Biochemist: The target is holo-[acyl-carrier-protein] synthase from Alphaproteobacteria: MIIGIGHDICDQRRISRLFDRFGQRFVGRVYTADEQAELASRSNKAAYLAGRFAVKEAVYKALASADQTGMQWQHAQTLSTASGAPALTLSGACLAGLKNVCPTGFSPHLHLSISDEPPYSSAFVVFSALASEQVRQLPPT

The starting design is a 63-residue minibinder: SLKEKIRKIPGLTEKDVEVVYNWLKKKGKKSFEKEAEDDSSDDVGFLLIIFYDEIKEILDSFQ

In silico complex, binder last:
């Protein structure tokens, strides 16, 4: 069953201006160390940053029914897998919020799609719940 | 003064100082701490995020 949905659109031009002006002050505040390491190898830095920012915003919206106290930008991390597909990981108050909205006896699953259509990036996040016996060999994320 | 302390933050233009100061004057310290935890999609919101620690230290000094 679906337990949360979030969507966001981020202007790559605003992100580009912030990155040009503030560099590490900007990325160090909003993006995880692992996201920053991935950024170093990207040729289109604005699209990368805008896409991951849109994910962080979409996660916050998808958890609107939770206690959102203490949720931070870095609690929603998106890294590329070996196939190039983005994978979302939650930590801190975002993970706690997801577990809070997930019914007892169920495990949460995270689904993510990112689209880039210059000058915009968009993210769509779905949280679903599956019965725990169906996912007993998978650790929670 | 609050505005003069904000002006001393490295990396802010005079426009940035005006925008941050006017926001803080209008919204206050409690909204600043809440906004940094909530979604922000405007330009002043990013300045508040990026310079959160500096702004918080300045605001705490006026208590």
């Amino acid at each position: 069953m679906i337990i949360g949905i979030g969507h966001d659109i981020c202007d790559q031009r605003r992100i580009s201006r912030l990155f040009d002006r503030f560099g590490q002050r900007f990325v160090g505040r909003v993006y995880t160390a692992d996201e920053q390491a991935e950024l170093a190898s990207r040729s289109n830095k604005a699209a990368y940053l805008a896409g991951r920012f849109a994910v962080k915003e979409a996660v916050y919206k998808a958890l609107a029914s939770a206690d959102q106290t203490g949720m931070q930008w870095q609690h929603a991390q998106t890294l590329s897998t070996a196939s190039g597909a983005p994978a979302l990981t939650l930590s801190g108050a975002c993970l706690a919020g997801l577990k809070n909205v997930c019914p007892t006896g169920f495990s949460p699953h995270l689904h993510l799609s990112i689209s880039d259509e210059p000058p915009y990036s968009s993210a769509f996040v779905v949280f679903s719940a599956l019965a725990s016996e169906q996912v007993r060999q998978l650790p929670p994320t | 003064s609050l505005k003069e302390k904000i002006r001393k933050i490295p990396g802010l233009t005079e426009k940035d100082v005006e925008v941050v100061y006017n926001w803080l004057k209008k919204k206050g310290k409690k909204s600043f701490e809440k906004e940094a935890e909530d979604d922000s999609s405007d330009d002043v919101g990013f300045l508040l995020i990026i310079f959160y620690d500096e702004i918080k230290e300045i605001l705490d000094s006026f208590q």

How does it sit?

Structural biologist: All structures and binding effects here are computed, not measured. The binder's fourth helix lays Phe46, Leu47, Ile49, Ile50 and Phe51 on a hydrophobic target patch that includes Leu18, Phe22, Phe26, Phe53 and Trp73. Around it, binder Asp16, Asp43 and Glu54 form salt bridges with target Arg21, Arg14 and Arg25, respectively.

Biochemist: What does S41R+L47Q+I49R+Y52S do to the binder?

Structural biologist: Predicted affinity falls, and no reliable pose emerges. Binder Leu47, Ile49 and Tyr52 originally rest on target Phe22, Trp73 and Arg29. Polar replacements probably suit that packing poorly, and the added arginines approach an already arginine-rich surface.

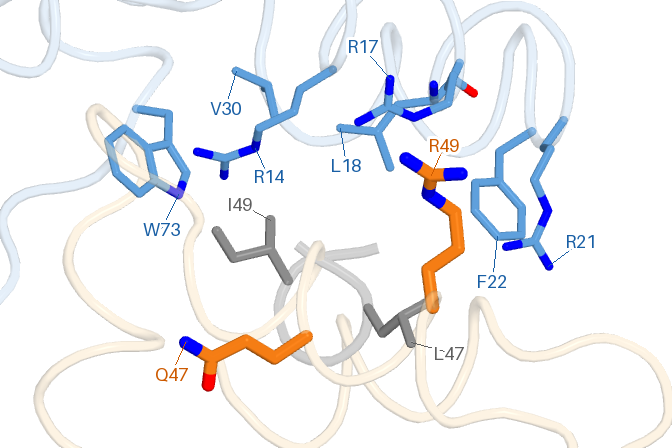
I49R and L47Q, overlaid on the earlier pose near target Phe22 and Trp73, with old side chains gray, new ones orange and target residues blue. Here and below, any dashes link polar atoms that lie close in one sampled model; the discussion ignores those that don't recur across predictions.

Biochemist: And D39E+S40V+I50E+E54D, again on the starting design?

Structural biologist: It underperforms badly in silico, with no dependable placement. I50E is a plausible culprit, putting a charge where the binder packs against target Phe22 and Phe26, but four mutations share the result.

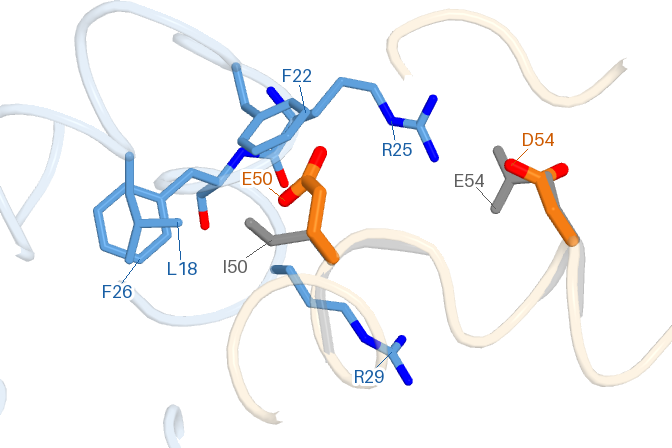
I50E and E54D, overlaid on the earlier pose near target Phe22, Arg25 and Phe26.

Biochemist: What about L47I+I49S+D53A?

Structural biologist: That is expected to be a weaker binder, and its pose is uncertain. Serine offers much less surface than binder Ile49 for covering target Trp73, while isoleucine at 47 may fit target Phe22 differently.

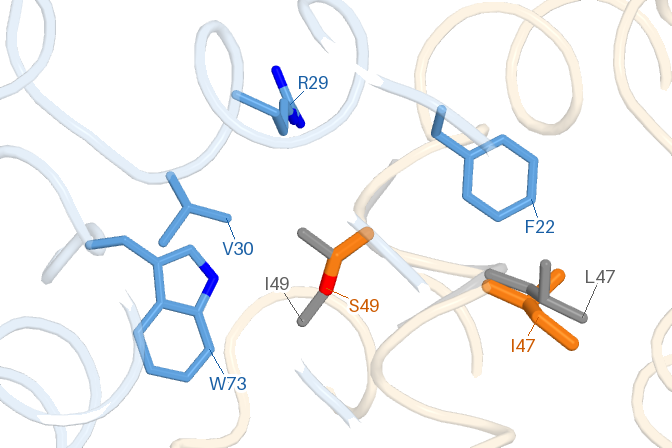
I49S and L47I, overlaid on the earlier pose near target Phe22 and Trp73.

Biochemist: How does S41A+F46L+Y52F fare?

Structural biologist: The combination is computed to be unfavorable, leaving the binding geometry unresolved. Binder Phe46 spans target Arg14, Ile15, Leu18, Phe26 and Phe53. Leucine may fill that space less well in this arrangement, though its effect isn't isolated.

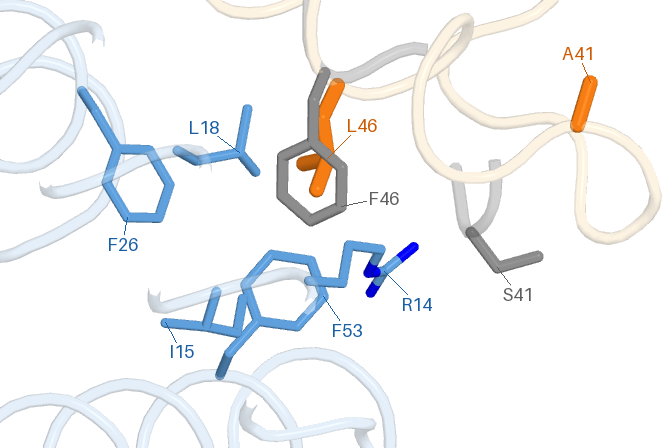
F46L and S41A, with target Arg14, Leu18, Phe26 and Phe53.

Biochemist: And I50A alone?

Structural biologist: Predicted affinity drops, again without a trustworthy pose. Binder Ile50 lies against target Phe22, Arg25 and Phe26. Alanine keeps the backbone that hydrogen-bonds to that arginine, so the likely loss is hydrophobic bulk.

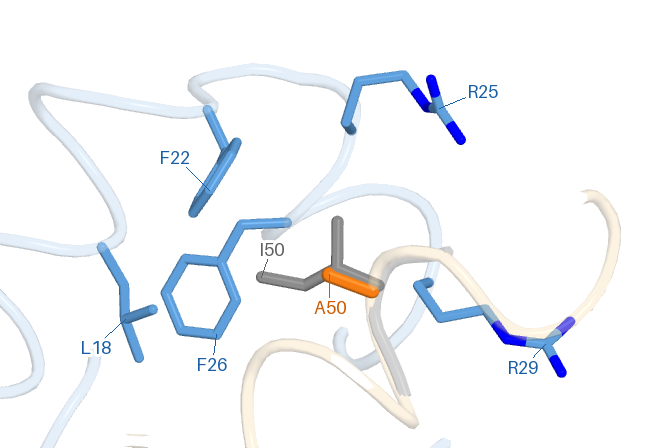
I50A, overlaid on the earlier pose near target Phe22, Arg25 and Phe26.

Biochemist: What happens with G11A+D42Y+F46R+D53E?

Structural biologist: It is expected to be a much weaker binder, with no convincing pose. Arginine at 46 brings positive charge beside target Arg14, and alanine could strain the loop where binder Gly11 hydrogen-bonds to target Arg21. Either may contribute.

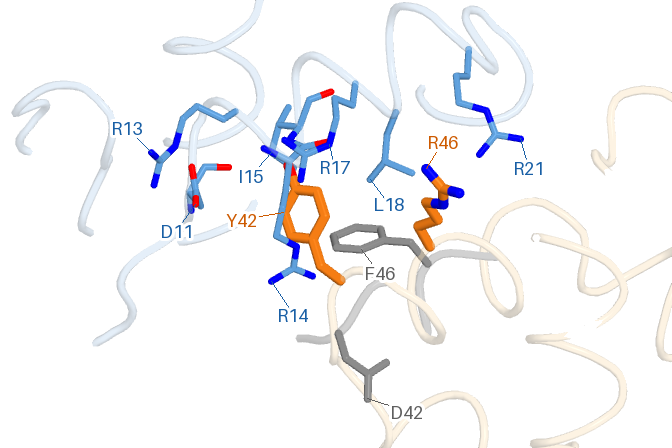
F46R and D42Y, overlaid on the earlier pose near target Arg14, Ile15 and Leu18.

Biochemist: How about D16E+S31A+S41K?

Structural biologist: This variant outperforms the start in silico and becomes the best design so far. Binder Lys41 keeps serine's backbone hydrogen bond to target Arg14 and adds a salt bridge with target Asp8, despite nearing target Lys61. That new pairing may explain the gain, since binder Glu16 simply preserves the bridge to target Arg21 and Ala31 makes no lasting contact.

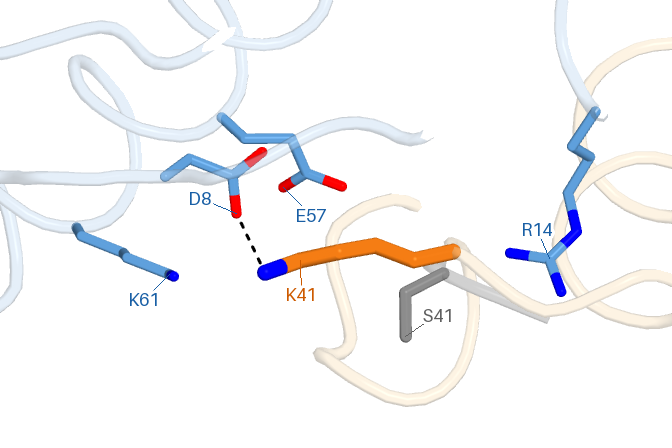
S41K, with target Asp8, Arg14, Glu57 and Lys61.

Biochemist: Building on that, G11R+K34L+Y52F?

Structural biologist: Predicted affinity falls steeply, and the binder can't be placed with confidence. Both variants replacing binder Gly11 fare poorly, hinting that its loop needs glycine's flexibility, although both carry other mutations.

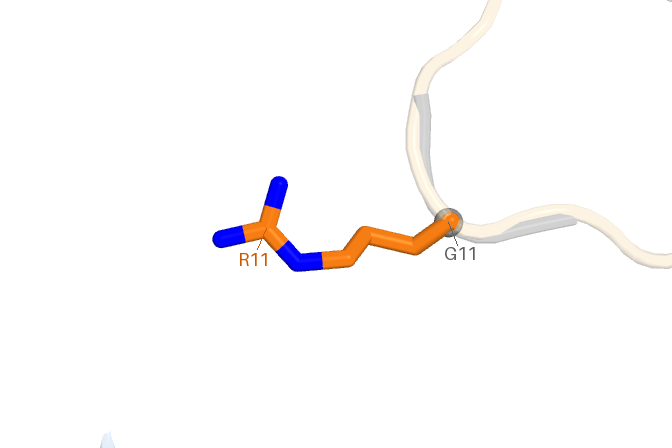
G11R, overlaid on the earlier pose, with no target residue near enough to draw.

Biochemist: What of E16W+E35H+K41D?

Structural biologist: It underperforms the best design so far in silico. Binder positions 16, 35 and 41 lose their salt bridges to target Arg21, Arg29 and Asp8. The tryptophan packs on target Arg21 and Phe22, and the histidine on target Tyr60 and Trp73, but that apparently doesn't replace the charge pairing.

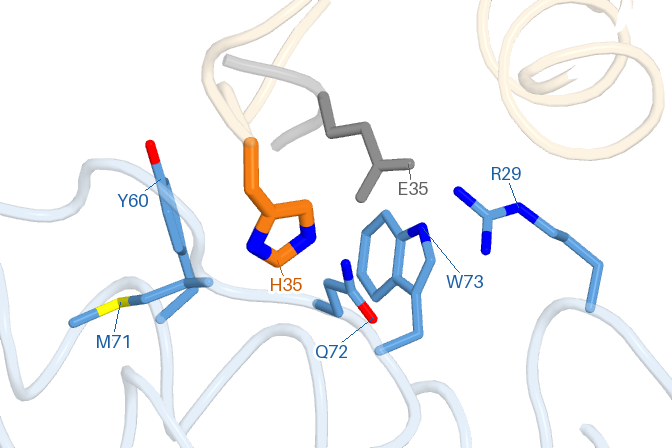
E35H, with target Arg29, Tyr60 and Trp73.

Biochemist: And A36L by itself?

Structural biologist: It is computed to be favorable and is carried forward. Binder Ala36 packs only on target Tyr60. Leucine also reaches target Met71, Gln72 and Trp73, and its backbone hydrogen-bonds to the tyrosine. The broader coverage probably helps in this version of the loop.

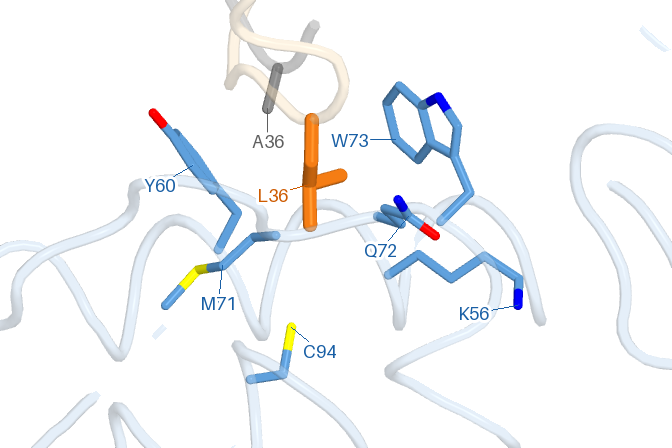
A36L, with target Tyr60, Met71, Gln72 and Trp73.

Biochemist: What does F46Q do there?

Structural biologist: Predicted affinity falls sharply. Glutamine retains contact with target Arg14 and Leu18 but gives up Ile15, Phe26 and Phe53, and binder Leu47 leaves target Phe22. In this setting, the aromatic ring seems to anchor the helix.

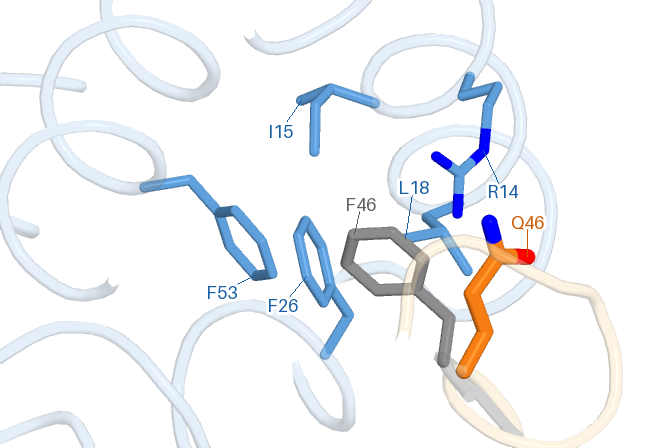
F46Q, with target Arg14, Ile15, Leu18, Phe26 and Phe53.

Biochemist: And I49M?

Structural biologist: That is expected to be a weaker binder. Methionine keeps target Trp73 and adds Phe26, Val30 and Phe53, but binder Phe46 loses its contact with target Phe26. The longer side chain may compete with its neighbor, so touching more residues needn't help.

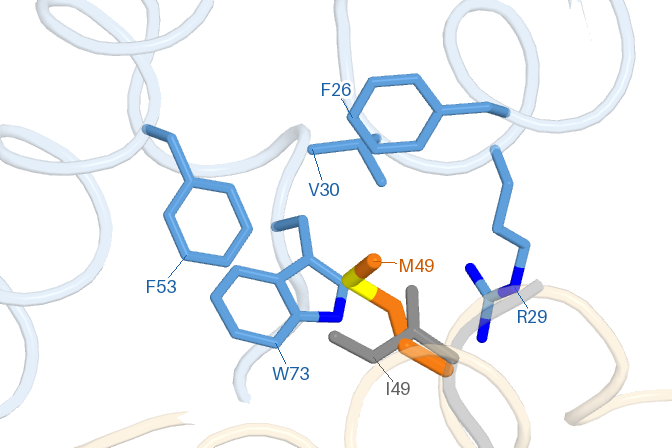
I49M, with target Phe26, Val30, Phe53 and Trp73.

Biochemist: What about E33S?

Structural biologist: It is computed to be unfavorable, though neither residue holds a steady target contact. Target Arg29 switches its salt bridge from binder Glu35 to Asp53, and binder Leu36 gains a backbone hydrogen bond with target Met71. These shifts don't clearly explain the outcome.

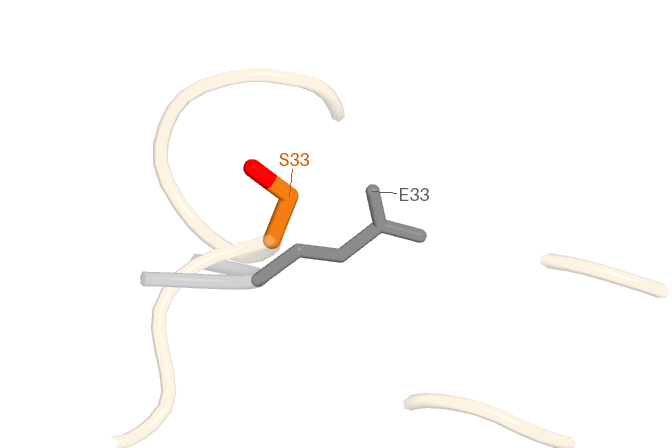
E33S, with no target residue within drawing range.

Biochemist: How does E35T+D38Q+Y52F compare?

Structural biologist: Predicted affinity is essentially unchanged, so the A36L design stays. Binder Gln38 gains hydrogen bonds to target Lys56, Glu57, Tyr60 and Met71. However, Thr35 loses the bridge to target Arg29, Phe52 only grazes that arginine, and binder Leu36 leaves target Tyr60 and Met71. Gains and losses appear to cancel.

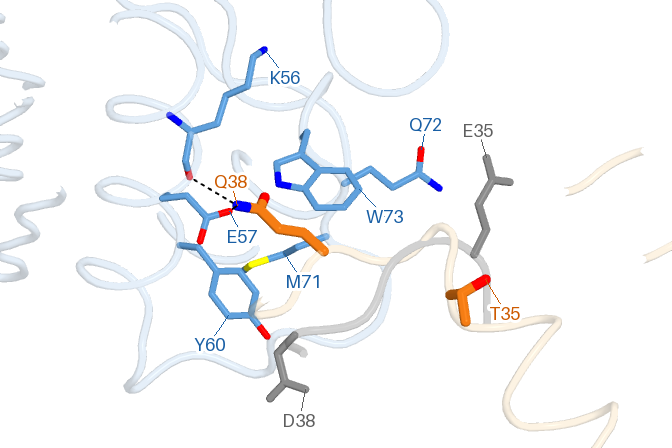
D38Q and E35T, with the old binder overlaid on the new pose near target Glu57, Tyr60 and Trp73.

Biochemist: And L36A+E37S+K41V?

Structural biologist: Predicted affinity rises, making this the best design so far. Binder Ala36 still packs on target Tyr60 and Trp73, while Ser37 makes only glancing contacts. Val41 keeps its contact with target Phe53, losing both the Asp8 salt bridge and the like-charge approach to Lys61. Binder Ser40 now hydrogen-bonds to target Asp8 and the Ile9 backbone. The loop may fit better as a whole, but no single mutation can be credited.

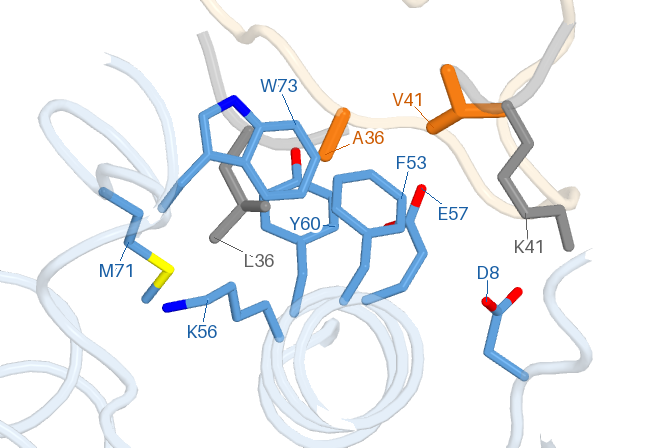
K41V and L36A, with target Asp8, Phe53, Tyr60 and Trp73.

Biochemist: From there, D38F+V41K+F46Q+E54D?

Structural biologist: It outperforms its parent in silico and is kept, with a shifted pose. Binder Lys41 bridges to target Asp8 and hydrogen-bonds to the Ile9 backbone, though it nears target Arg14, which loses its bridge to binder Asp43. Binder Ser40 moves to target Phe53 and Glu57, Asp54 keeps the pairing with target Arg25, and Phe38 has no steady contact. Gln46 again packs only on target Arg14 and Leu18. The shift may make it tolerable, but nothing shows that it helps.

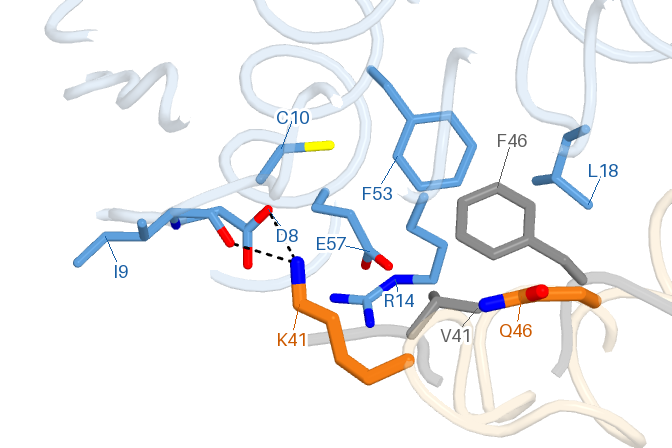
F46Q and V41K, with target Asp8, Ile9, Arg14, Leu18 and Phe53.

Biochemist: Which design is best overall?

Structural biologist: That last variant, D16E+S31A+E37S+D38F+S41K+F46Q+E54D relative to the start. It is expected to be a far stronger binder, and its predicted interface is confident. Its sequence is: SLKEKIRKIPGLTEKEVEVVYNWLKKKGKKAFEKEASFDSKDDVGQLLIIFYDDIKEILDSFQ

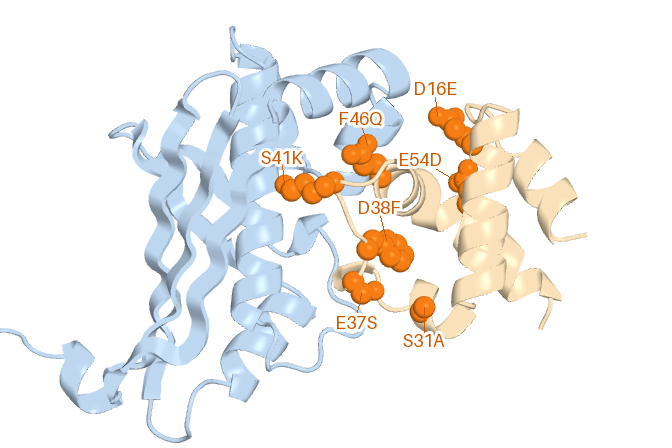
The final complex, with the target pale blue, the binder pale orange and side chains that differ from the start as orange spheres.

Biochemist: So what does this target want from a binder?

Structural biologist: The predictions favor a hydrophobic core ringed by acids. Binder Ile49 covers target Trp73, while Ile50 and Phe51 lie against target Phe22 and Arg25. Acidic side chains at binder 16 and 54 meet target Arg21 and Arg25, and those at 35 and 53 meet Arg29. Toward target Asp8, they favor a hydrogen-bond donor, either binder Lys41 or Ser40, and against target Tyr60, a nonpolar residue at 36 sized to suit its loop.

They disfavor shrinking binder Ile50 or swapping Ile49 for methionine and, less conclusively, putting charges at those positions, replacing Gly11 or removing several salt bridges together. Position 46 depends on context: the predictions favor phenylalanine in the earlier pose, and glutamine succeeds only alongside other mutations and a shifted fit.